The target is the YlbG family protein from Lacticaseibacillus.

Target sequence: MEAIRERRGLIVWLYSMRQLKQLRHYGTIYYASKRMKYVVMYVDQEAVPELKSKLEHLRFVRKVDESARPDLKTSYAKETAEED

Starting nanobody, numbered sequentially along the chain: QVQLVETGGGLVQPGGSLRLSCAASGFTFNNLLSGWARQVPGKGLEWVSYIIMGIFLYYQDSVKGRFTISRDNAKSTVYLQMNSLKPEDTAVYYCATENYSPDGTEGMFSWGQGTQVTVSS

Predicted complex (target, then binder):
């Protein structure tokens, strides 16, 4: 049985899309919005602290937002939200 | 033509709740960015929450645990449930959606006209 590695989305907001290819060195690009100048990267959870710091230091990167974990939104949020 | 209509704003006391709705028409509601930004008096526009592809959720730190974004694809509507409202949440809230162009080649992005939320005792 293969272990399931936890994944996390990073939303990387850019000043320019010209350097989009450079982001491929940091991880898998899931989607890129040229009009809105953001890139969604899907990375291993344990890589997030280091990767987010590296990305935030790139001059063409405006900011990096970390997505909420998917498992929290589907199972536990439903039970809690219905009572609240 | 793509149109976004926000509803649900208003005056509410601190600790109260509001639910903002943003109904979209003129396009197929699909899995790109949908979300809410706000303009606090004296400040620029800032993202409050957004959802991308139904998977990637973002909440500004100041609203985590109090606000919940959701989406109903069948109604082409995105919602923002705002609980435990504070005076600092007073702002004009704008809905934003990103979808594919009709020919599917590029993203298309739209903003609503805004709805006022005022939190005051």
């Amino acid at each position: 049985m293969e272990a399931i590695r936890e994944r996390r989305g990073l939303i990387v907001w850019l000043y320019s899309m010209r350097q989009l290819k450079q982001l491929r060195h940091y991880g898998t690009i899931y989607y890129a919005s040229k009009r809105m100048k953001y890139v969604v990267m899907y990375v291993d959870q344990e890589a997030v602290p280091e990767l987010k710091s590296k990305l935030e230091h790139l001059r063409f990167v405006r900011k990096v937002d970390e997505s909420a974990r998917p498992d929290l939104k589907t199972s536990y949020a439903k039970e809690t939200a219905e009572e609240d | 033509q793509v149109q976004l209509v926000e509803t649900g704003g208003g005056l509410v006391q601190p600790g109260g709740s509001l639910r903002l709705s943003c109904a979209a028409s003129g396009f197929t509601f699909n899995n790109l960015l949908s979300g809410w930004a706000r303009q606090v008096p004296g400040k620029g526009l800032e993202w409050v929450s957004y959802i991308i592809m139904g998977i990637f959720l973002y909440y500004q730190d100041s609203v985590k645990g109090r606000f919940t974004i959701s989406r109903d694809n069948a109604k082409s509507t995105v919602y923002l449930q705002m609980n435990s409202l504070k005076p600092e949440d007073t702002a004009v809230y704008y809905c934003a959606t990103e979808n594919y162009s009709p020919d599917g080649t590029e993203g298309m992005f739209s903003w609503g006209q805004g709805t006022q939320v005022t939190v005051s005792s």

All structures and binding outcomes here came from computation, and none was measured.

The predicted outcome of the first mutation, M108E, was a loss of binding. In the binder's CDR3, Met108 had only grazed the target's Arg35. Glutamate might have paired with that arginine, but it found no lasting partner. The binder shifted, and its Trp47 and Tyr50 lost contacts with the target's Trp13, which probably outweighed some new packing elsewhere.

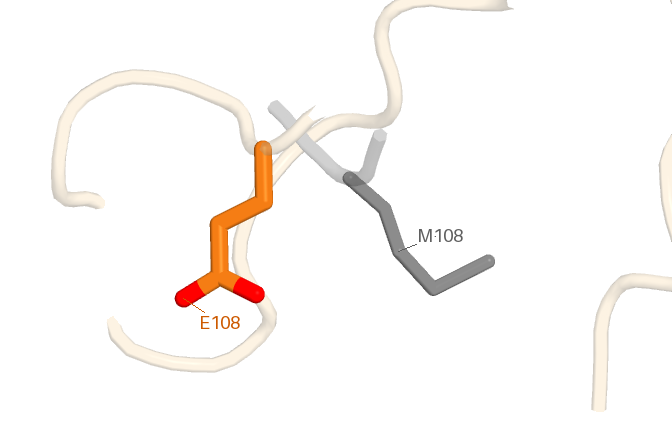
M108E with the old binder laid onto the new pose, the old side chain gray and the new one orange; target residues, blue in these close-ups, are too distant to appear. Only one of the repeated predictions is pictured each time, with dashes for its possible hydrogen bonds; the discussion ignores those that don't recur across predictions.

Checked in silico, M53L looked like a wash. Met53 in CDR2 had rested against the target's Tyr30 and Tyr31, whereas leucine lay against Ile11 and Val40 in a shifted pose. One hydrophobic contact patch seems to have substituted for another, and methionine stayed.

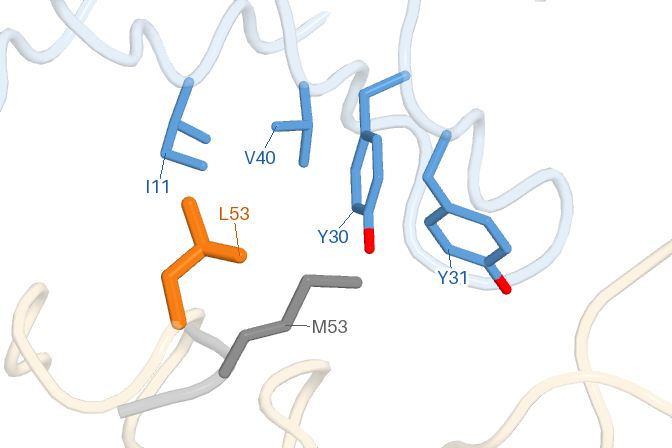
M53L with target residues Ile11, Tyr30, Tyr31 and Val40.

Relative to the best design so far, still the starting one, T105D made a poorer predicted binder. Thr105 in CDR3 had no regular partner, and aspartate only brushed the target's Tyr31. The pose moved and binder Tyr50 lost its hydrogen bond to target Trp13, so the added charge apparently disturbed more than it contributed.

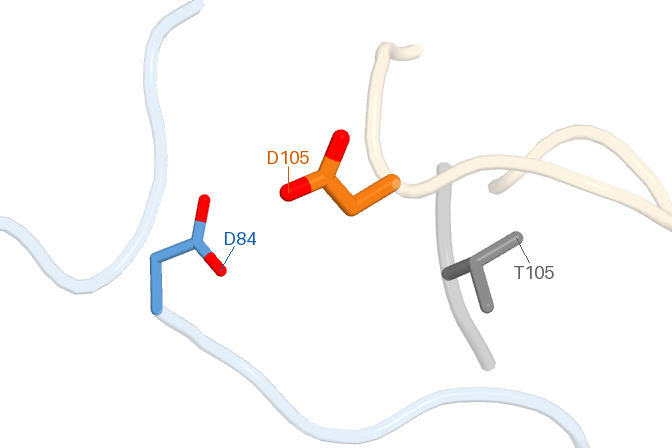
T105D near target Asp84, with the old binder laid onto the new pose.

Y50D greatly hindered binding in the model. Tyr50 in CDR2 had packed against the target's Ile11 and Trp13 while hydrogen bonding to Trp13 and Asp65. With aspartate, no reliable pose emerged. A short acid cannot cover the same hydrophobic surface, and Asp65 would probably repel it.

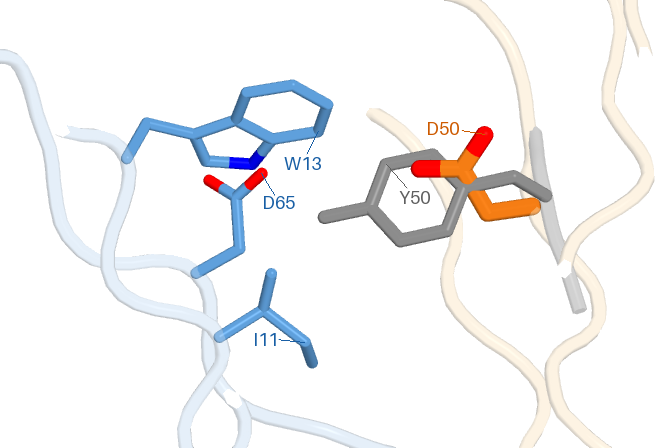
Y50D laid onto the earlier pose, with target Ile11, Trp13 and Asp65.

The L33W+L57W variant's computed affinity was lower than that of the best design so far. In CDR1, Trp33 leaned on the target's Tyr38 as leucine had. In CDR2, Leu57 had used its backbone to hydrogen bond to target Ser67 and Ala68, but Trp57 instead packed against Ala68 and Thr80 in a different pose. Losing those bonds may have mattered, though either bulky ring could have been responsible.

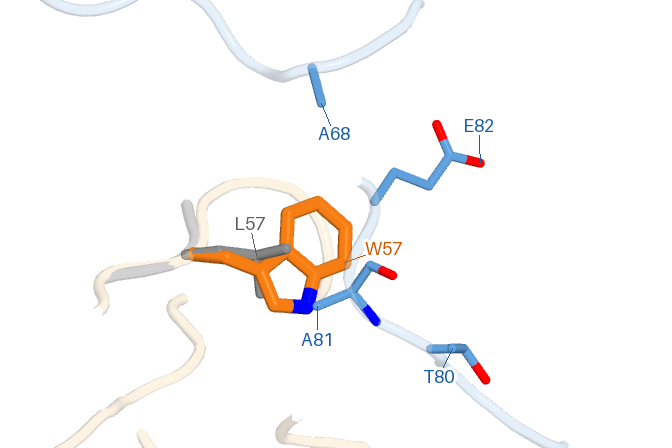
L57W with target Ala68, Thr80, Ala81 and Glu82, the old binder laid onto the new pose.

For G107S, the modelled outcome was an improvement. Gly107 in CDR3 had hardly reached the target's Arg35, while Ser107 made a backbone hydrogen bond to it. Serine is less flexible than glycine and may have steadied the loop in a suitable shape. Although the pose shifted and binder Leu57 gave up its bond to target Ser67, this became the best design so far.

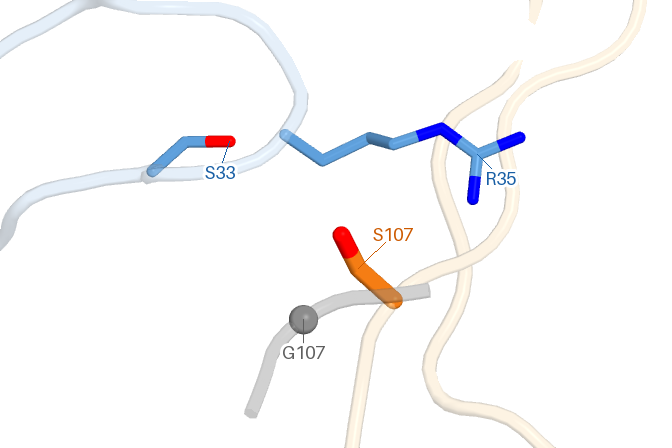
G107S with target Ser33 and Arg35.

Tested computationally on that design, L33E+F56Y looked like a major downgrade, with no dependable pose. Binder Leu33 had been touching the target's Trp13 and Tyr38, an unpromising place for a charge. Phe56 in CDR2 had nestled among target Gly9, Tyr30, Val40, Tyr42 and Ser67, where an extra hydroxyl might not fit. The step could not separate these explanations.

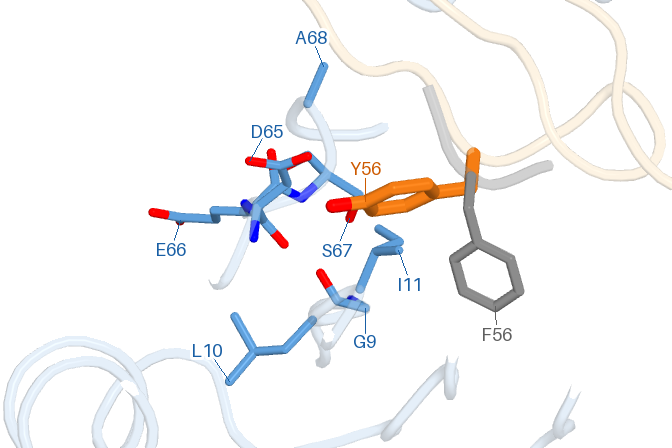
F56Y laid onto the earlier pose, with target residues including Gly9, Ile11 and Ser67.

Compared with the best design so far, F29S+I55R gave a better predicted binder. Position 29 in CDR1 made no sustained contact as either residue. In CDR2, Ile55 had merely skimmed the target's Tyr30, and the long, polar Arg55 hydrogen bonded to it. That bond is the likelier explanation, but neither mutation was tried alone. Both were carried forward.

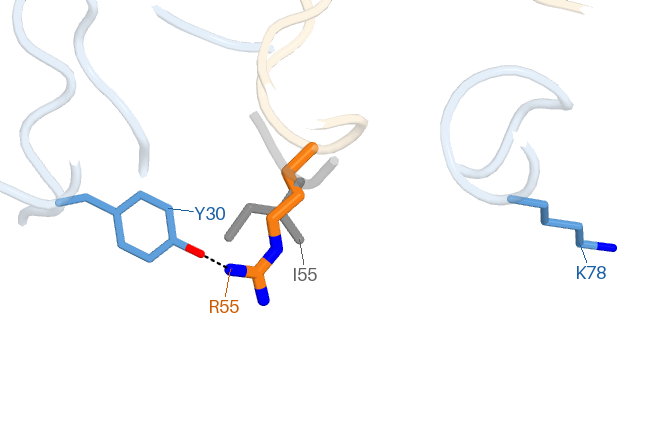
I55R with target Tyr30 and Lys78.

L32N+R55V was predicted to hinder binding severely. Asn32 in CDR1 kept leucine's packing against the target's Tyr31 and added a hydrogen bond to it. Val55, however, lost arginine's bond to target Tyr30 and only grazed Ser67, while in the shifted pose binder Tyr50 stopped packing against target Asp65. The new hydrogen bond evidently did not compensate for the other changes.

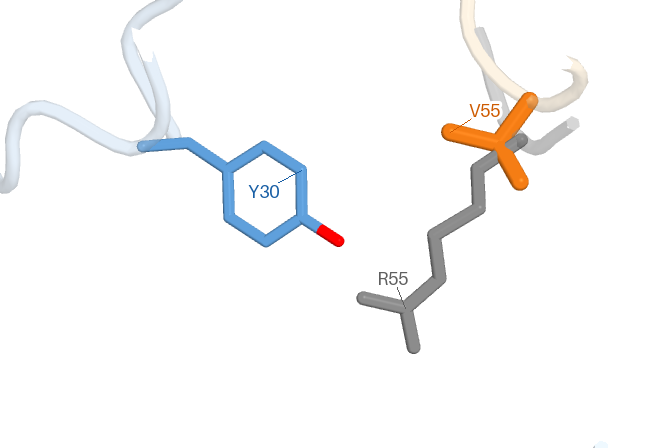
R55V with target Tyr30.

Predicted affinity was far lower for N30G+L57F, which had no convincing pose. Asn30 in CDR1 had made no steady contact, while binder Leu57 had shared a backbone hydrogen bond with the target's Ala68. Phenylalanine may have upset that pairing, or glycine may have loosened CDR1.

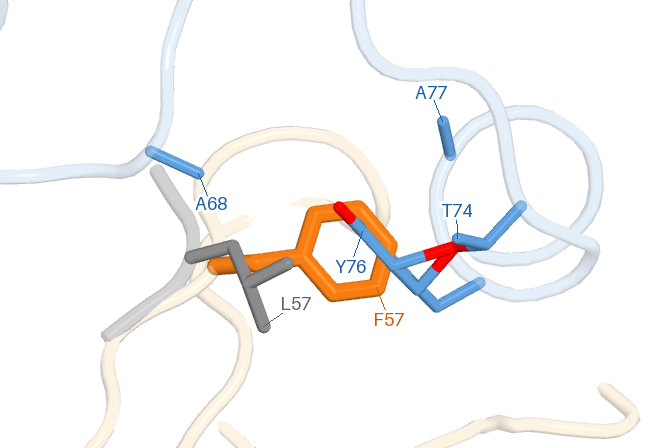
L57F laid onto the earlier pose, with target Ala68, Thr74, Tyr76 and Ala77.

The computed result of Y50V was a large loss, and the binder could not be placed with confidence. Valine is hydrophobic, but it lacks tyrosine's reach across the target's Ile11 and Trp13, and its side chain cannot hydrogen bond to Trp13 or Asp65. Together with the aspartate result, this suggested that the site needed the ring and its hydroxyl.

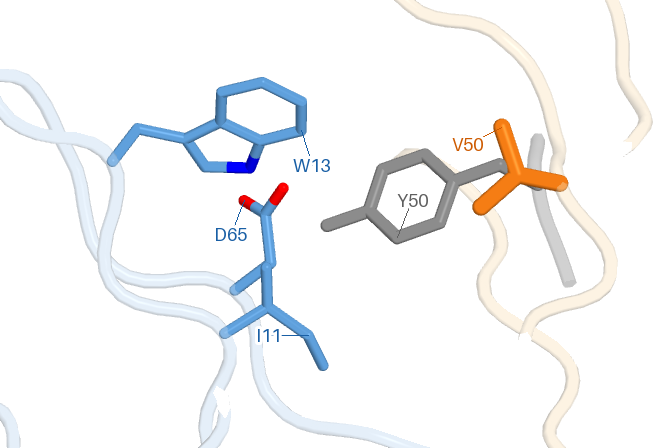
Y50V laid onto the earlier pose, with target Ile11, Trp13 and Asp65.

In silico, Y50R+Y100K looked like a steep downgrade and yielded no trustworthy pose. Arginine could in principle pair with the target's Asp65, but it would not reproduce tyrosine's ring packing. Tyr100 in CDR3 had scarcely touched target Tyr31, so position 50 was the stronger suspect, although the lysine may have contributed.

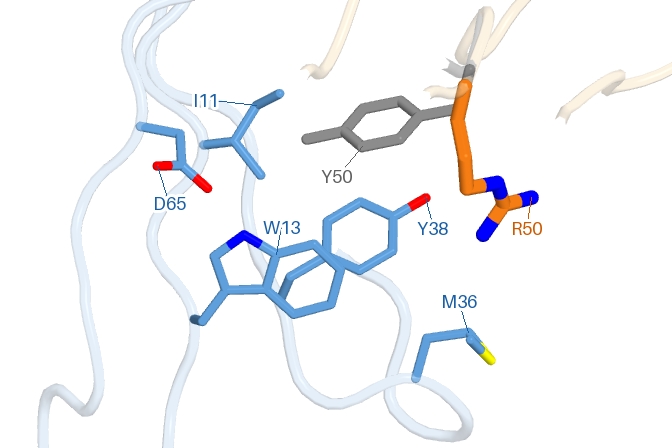
Y50R with target Ile11, Trp13, Met36, Tyr38 and Asp65.

Against the best design so far, L57S made a much poorer binder in the model. Ser57 lost the backbone bond to the target's Ala68, and the binder shifted. Its Tyr50 lost both hydrogen bonds, and its Arg55 came close to the similarly charged target Arg69. Serine has the same backbone atoms as leucine, so the leucine side chain probably helped hold them in position.

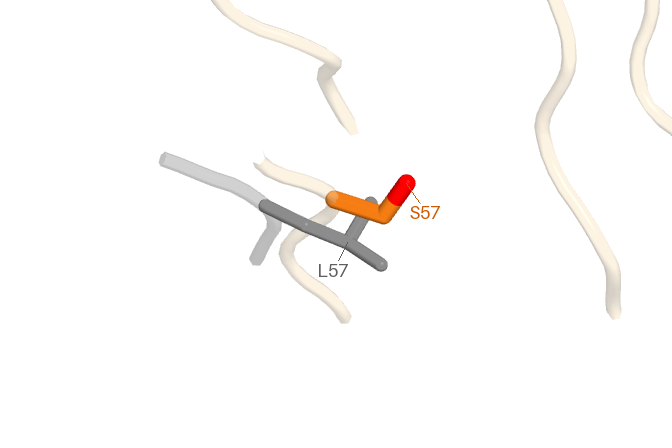
L57S with the old binder laid onto the new pose and no target residue near enough to draw.

E98H strongly hindered predicted binding, leaving the pose uncertain. Glu98 in CDR3 had hydrogen bonded to the target's Ser33 and Tyr38 and packed against Met36 and Tyr38. A carboxylate can accept bonds from two hydroxyls at once, an arrangement that histidine's ring probably could not match.

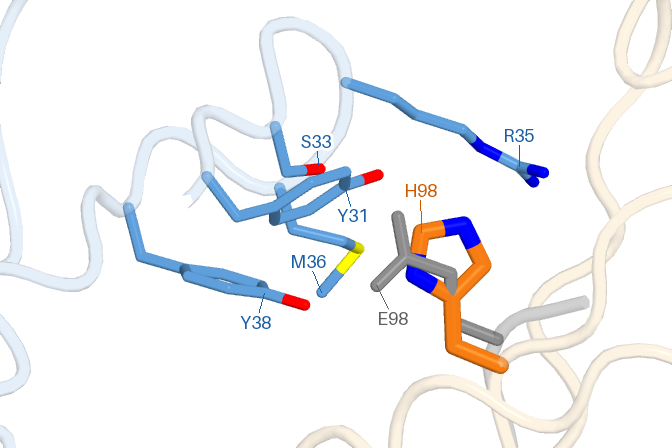
E98H with target Tyr31, Ser33, Arg35, Met36 and Tyr38.

The modelled affinity of the L33F variant was higher, and it became the best design so far. Leu33 had packed against the target's Tyr38, whereas phenylalanine spanned Trp13, Met36 and Tyr38. Binder Trp47 also gained contact with target Met36, and binder Phe109 with target Arg35. The flat ring seems to have filled this hydrophobic patch more completely. The earlier tryptophan here had reached only Tyr38, though it came with a second mutation.

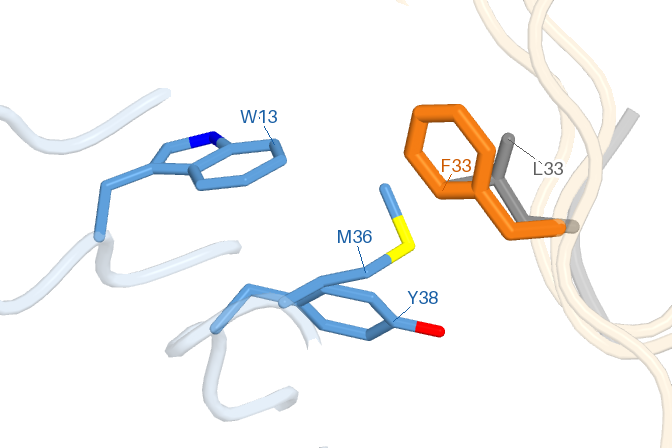
L33F with target Trp13, Met36 and Tyr38.

The predicted outcome of R55Q+E98W was a heavy loss, with no credible pose. Binder Arg55 had by then been hydrogen bonding to the target's Tyr30 and Tyr42, which the shorter glutamine might not both reach. Tryptophan could not replace Glu98's bonds to target Ser33 and Tyr38. Given the histidine result, losing glutamate may have been enough by itself.

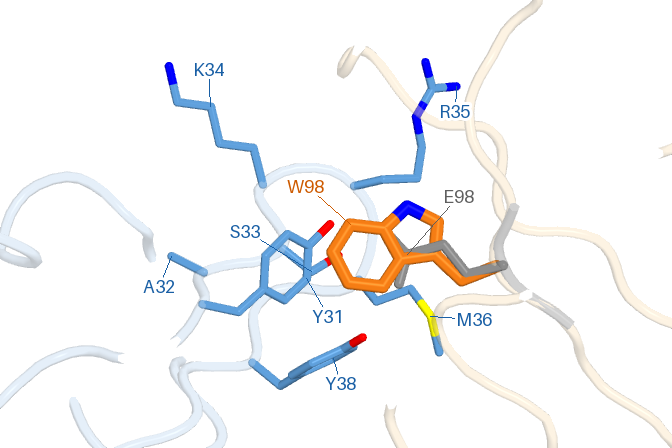
E98W laid onto the earlier pose, with target residues including Ser33, Met36 and Tyr38.

Checked by computation, M53V+F109D looked like a severe downgrade, and no pose could be assigned reliably. Valine may have been too short to follow Met53 onto the target's Tyr30 and Tyr31. In CDR3, aspartate removed the ring that had covered target Arg35 and Met36. Leucine had been tolerated at 53, which cast some suspicion on F109D without settling the matter.

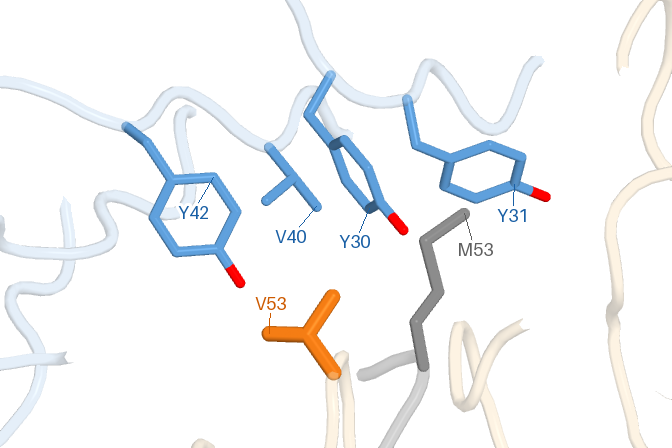
M53V with target Tyr30, Tyr31, Val40 and Tyr42.

The best design overall carried F29S+L33F+I55R+G107S. It was predicted to bind far better than the starting nanobody, with a confidently modelled interface.

Final sequence: QVQLVETGGGLVQPGGSLRLSCAASGFTSNNLFSGWARQVPGKGLEWVSYIIMGRFLYYQDSVKGRFTISRDNAKSTVYLQMNSLKPEDTAVYYCATENYSPDGTESMFSWGQGTQVTVSS

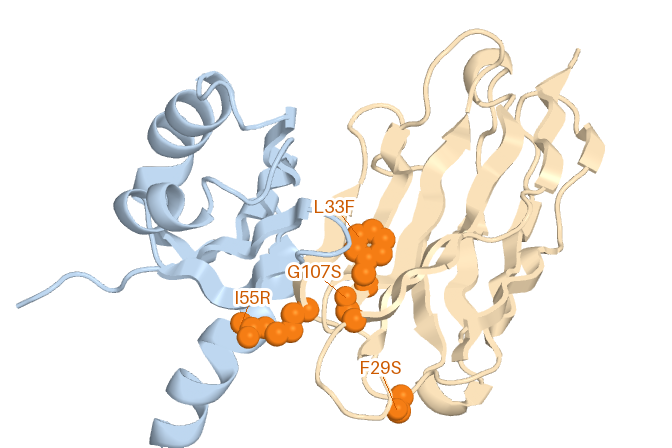
The final complex, with the target pale blue, the binder pale orange and the side chains that differ from the start as orange spheres.

The predictions favor a binder that covers the target's strands with hydrophobic side chains and secures them with well-placed hydrogen bonds. They prefer tyrosine at binder position 50, against target Ile11, Trp13 and Asp65, and phenylalanine at 33, across Trp13, Met36 and Tyr38. The binder's Leu32, Trp47, Ile52, Phe56 and Phe109 complete the packing, with methionine or leucine at 53.

For polar contacts, they favor binder Glu98 facing target Ser33 and Tyr38, and probably binder Arg55 facing Tyr30 and Tyr42. Leucine at 57 appears to support the backbone pairing with target Ala68. Serine at 107 offers a backbone bond to target Arg35, which also formed a salt bridge with binder Glu106 in the final model.

The predictions argue against replacing the binder's Tyr50, Leu57 or Glu98, and against adding acids at 105 or 108. More tentatively, since those mutations came in pairs, they also discourage putting a charge at 33 or 109, where a hydrophobic side chain meets the target.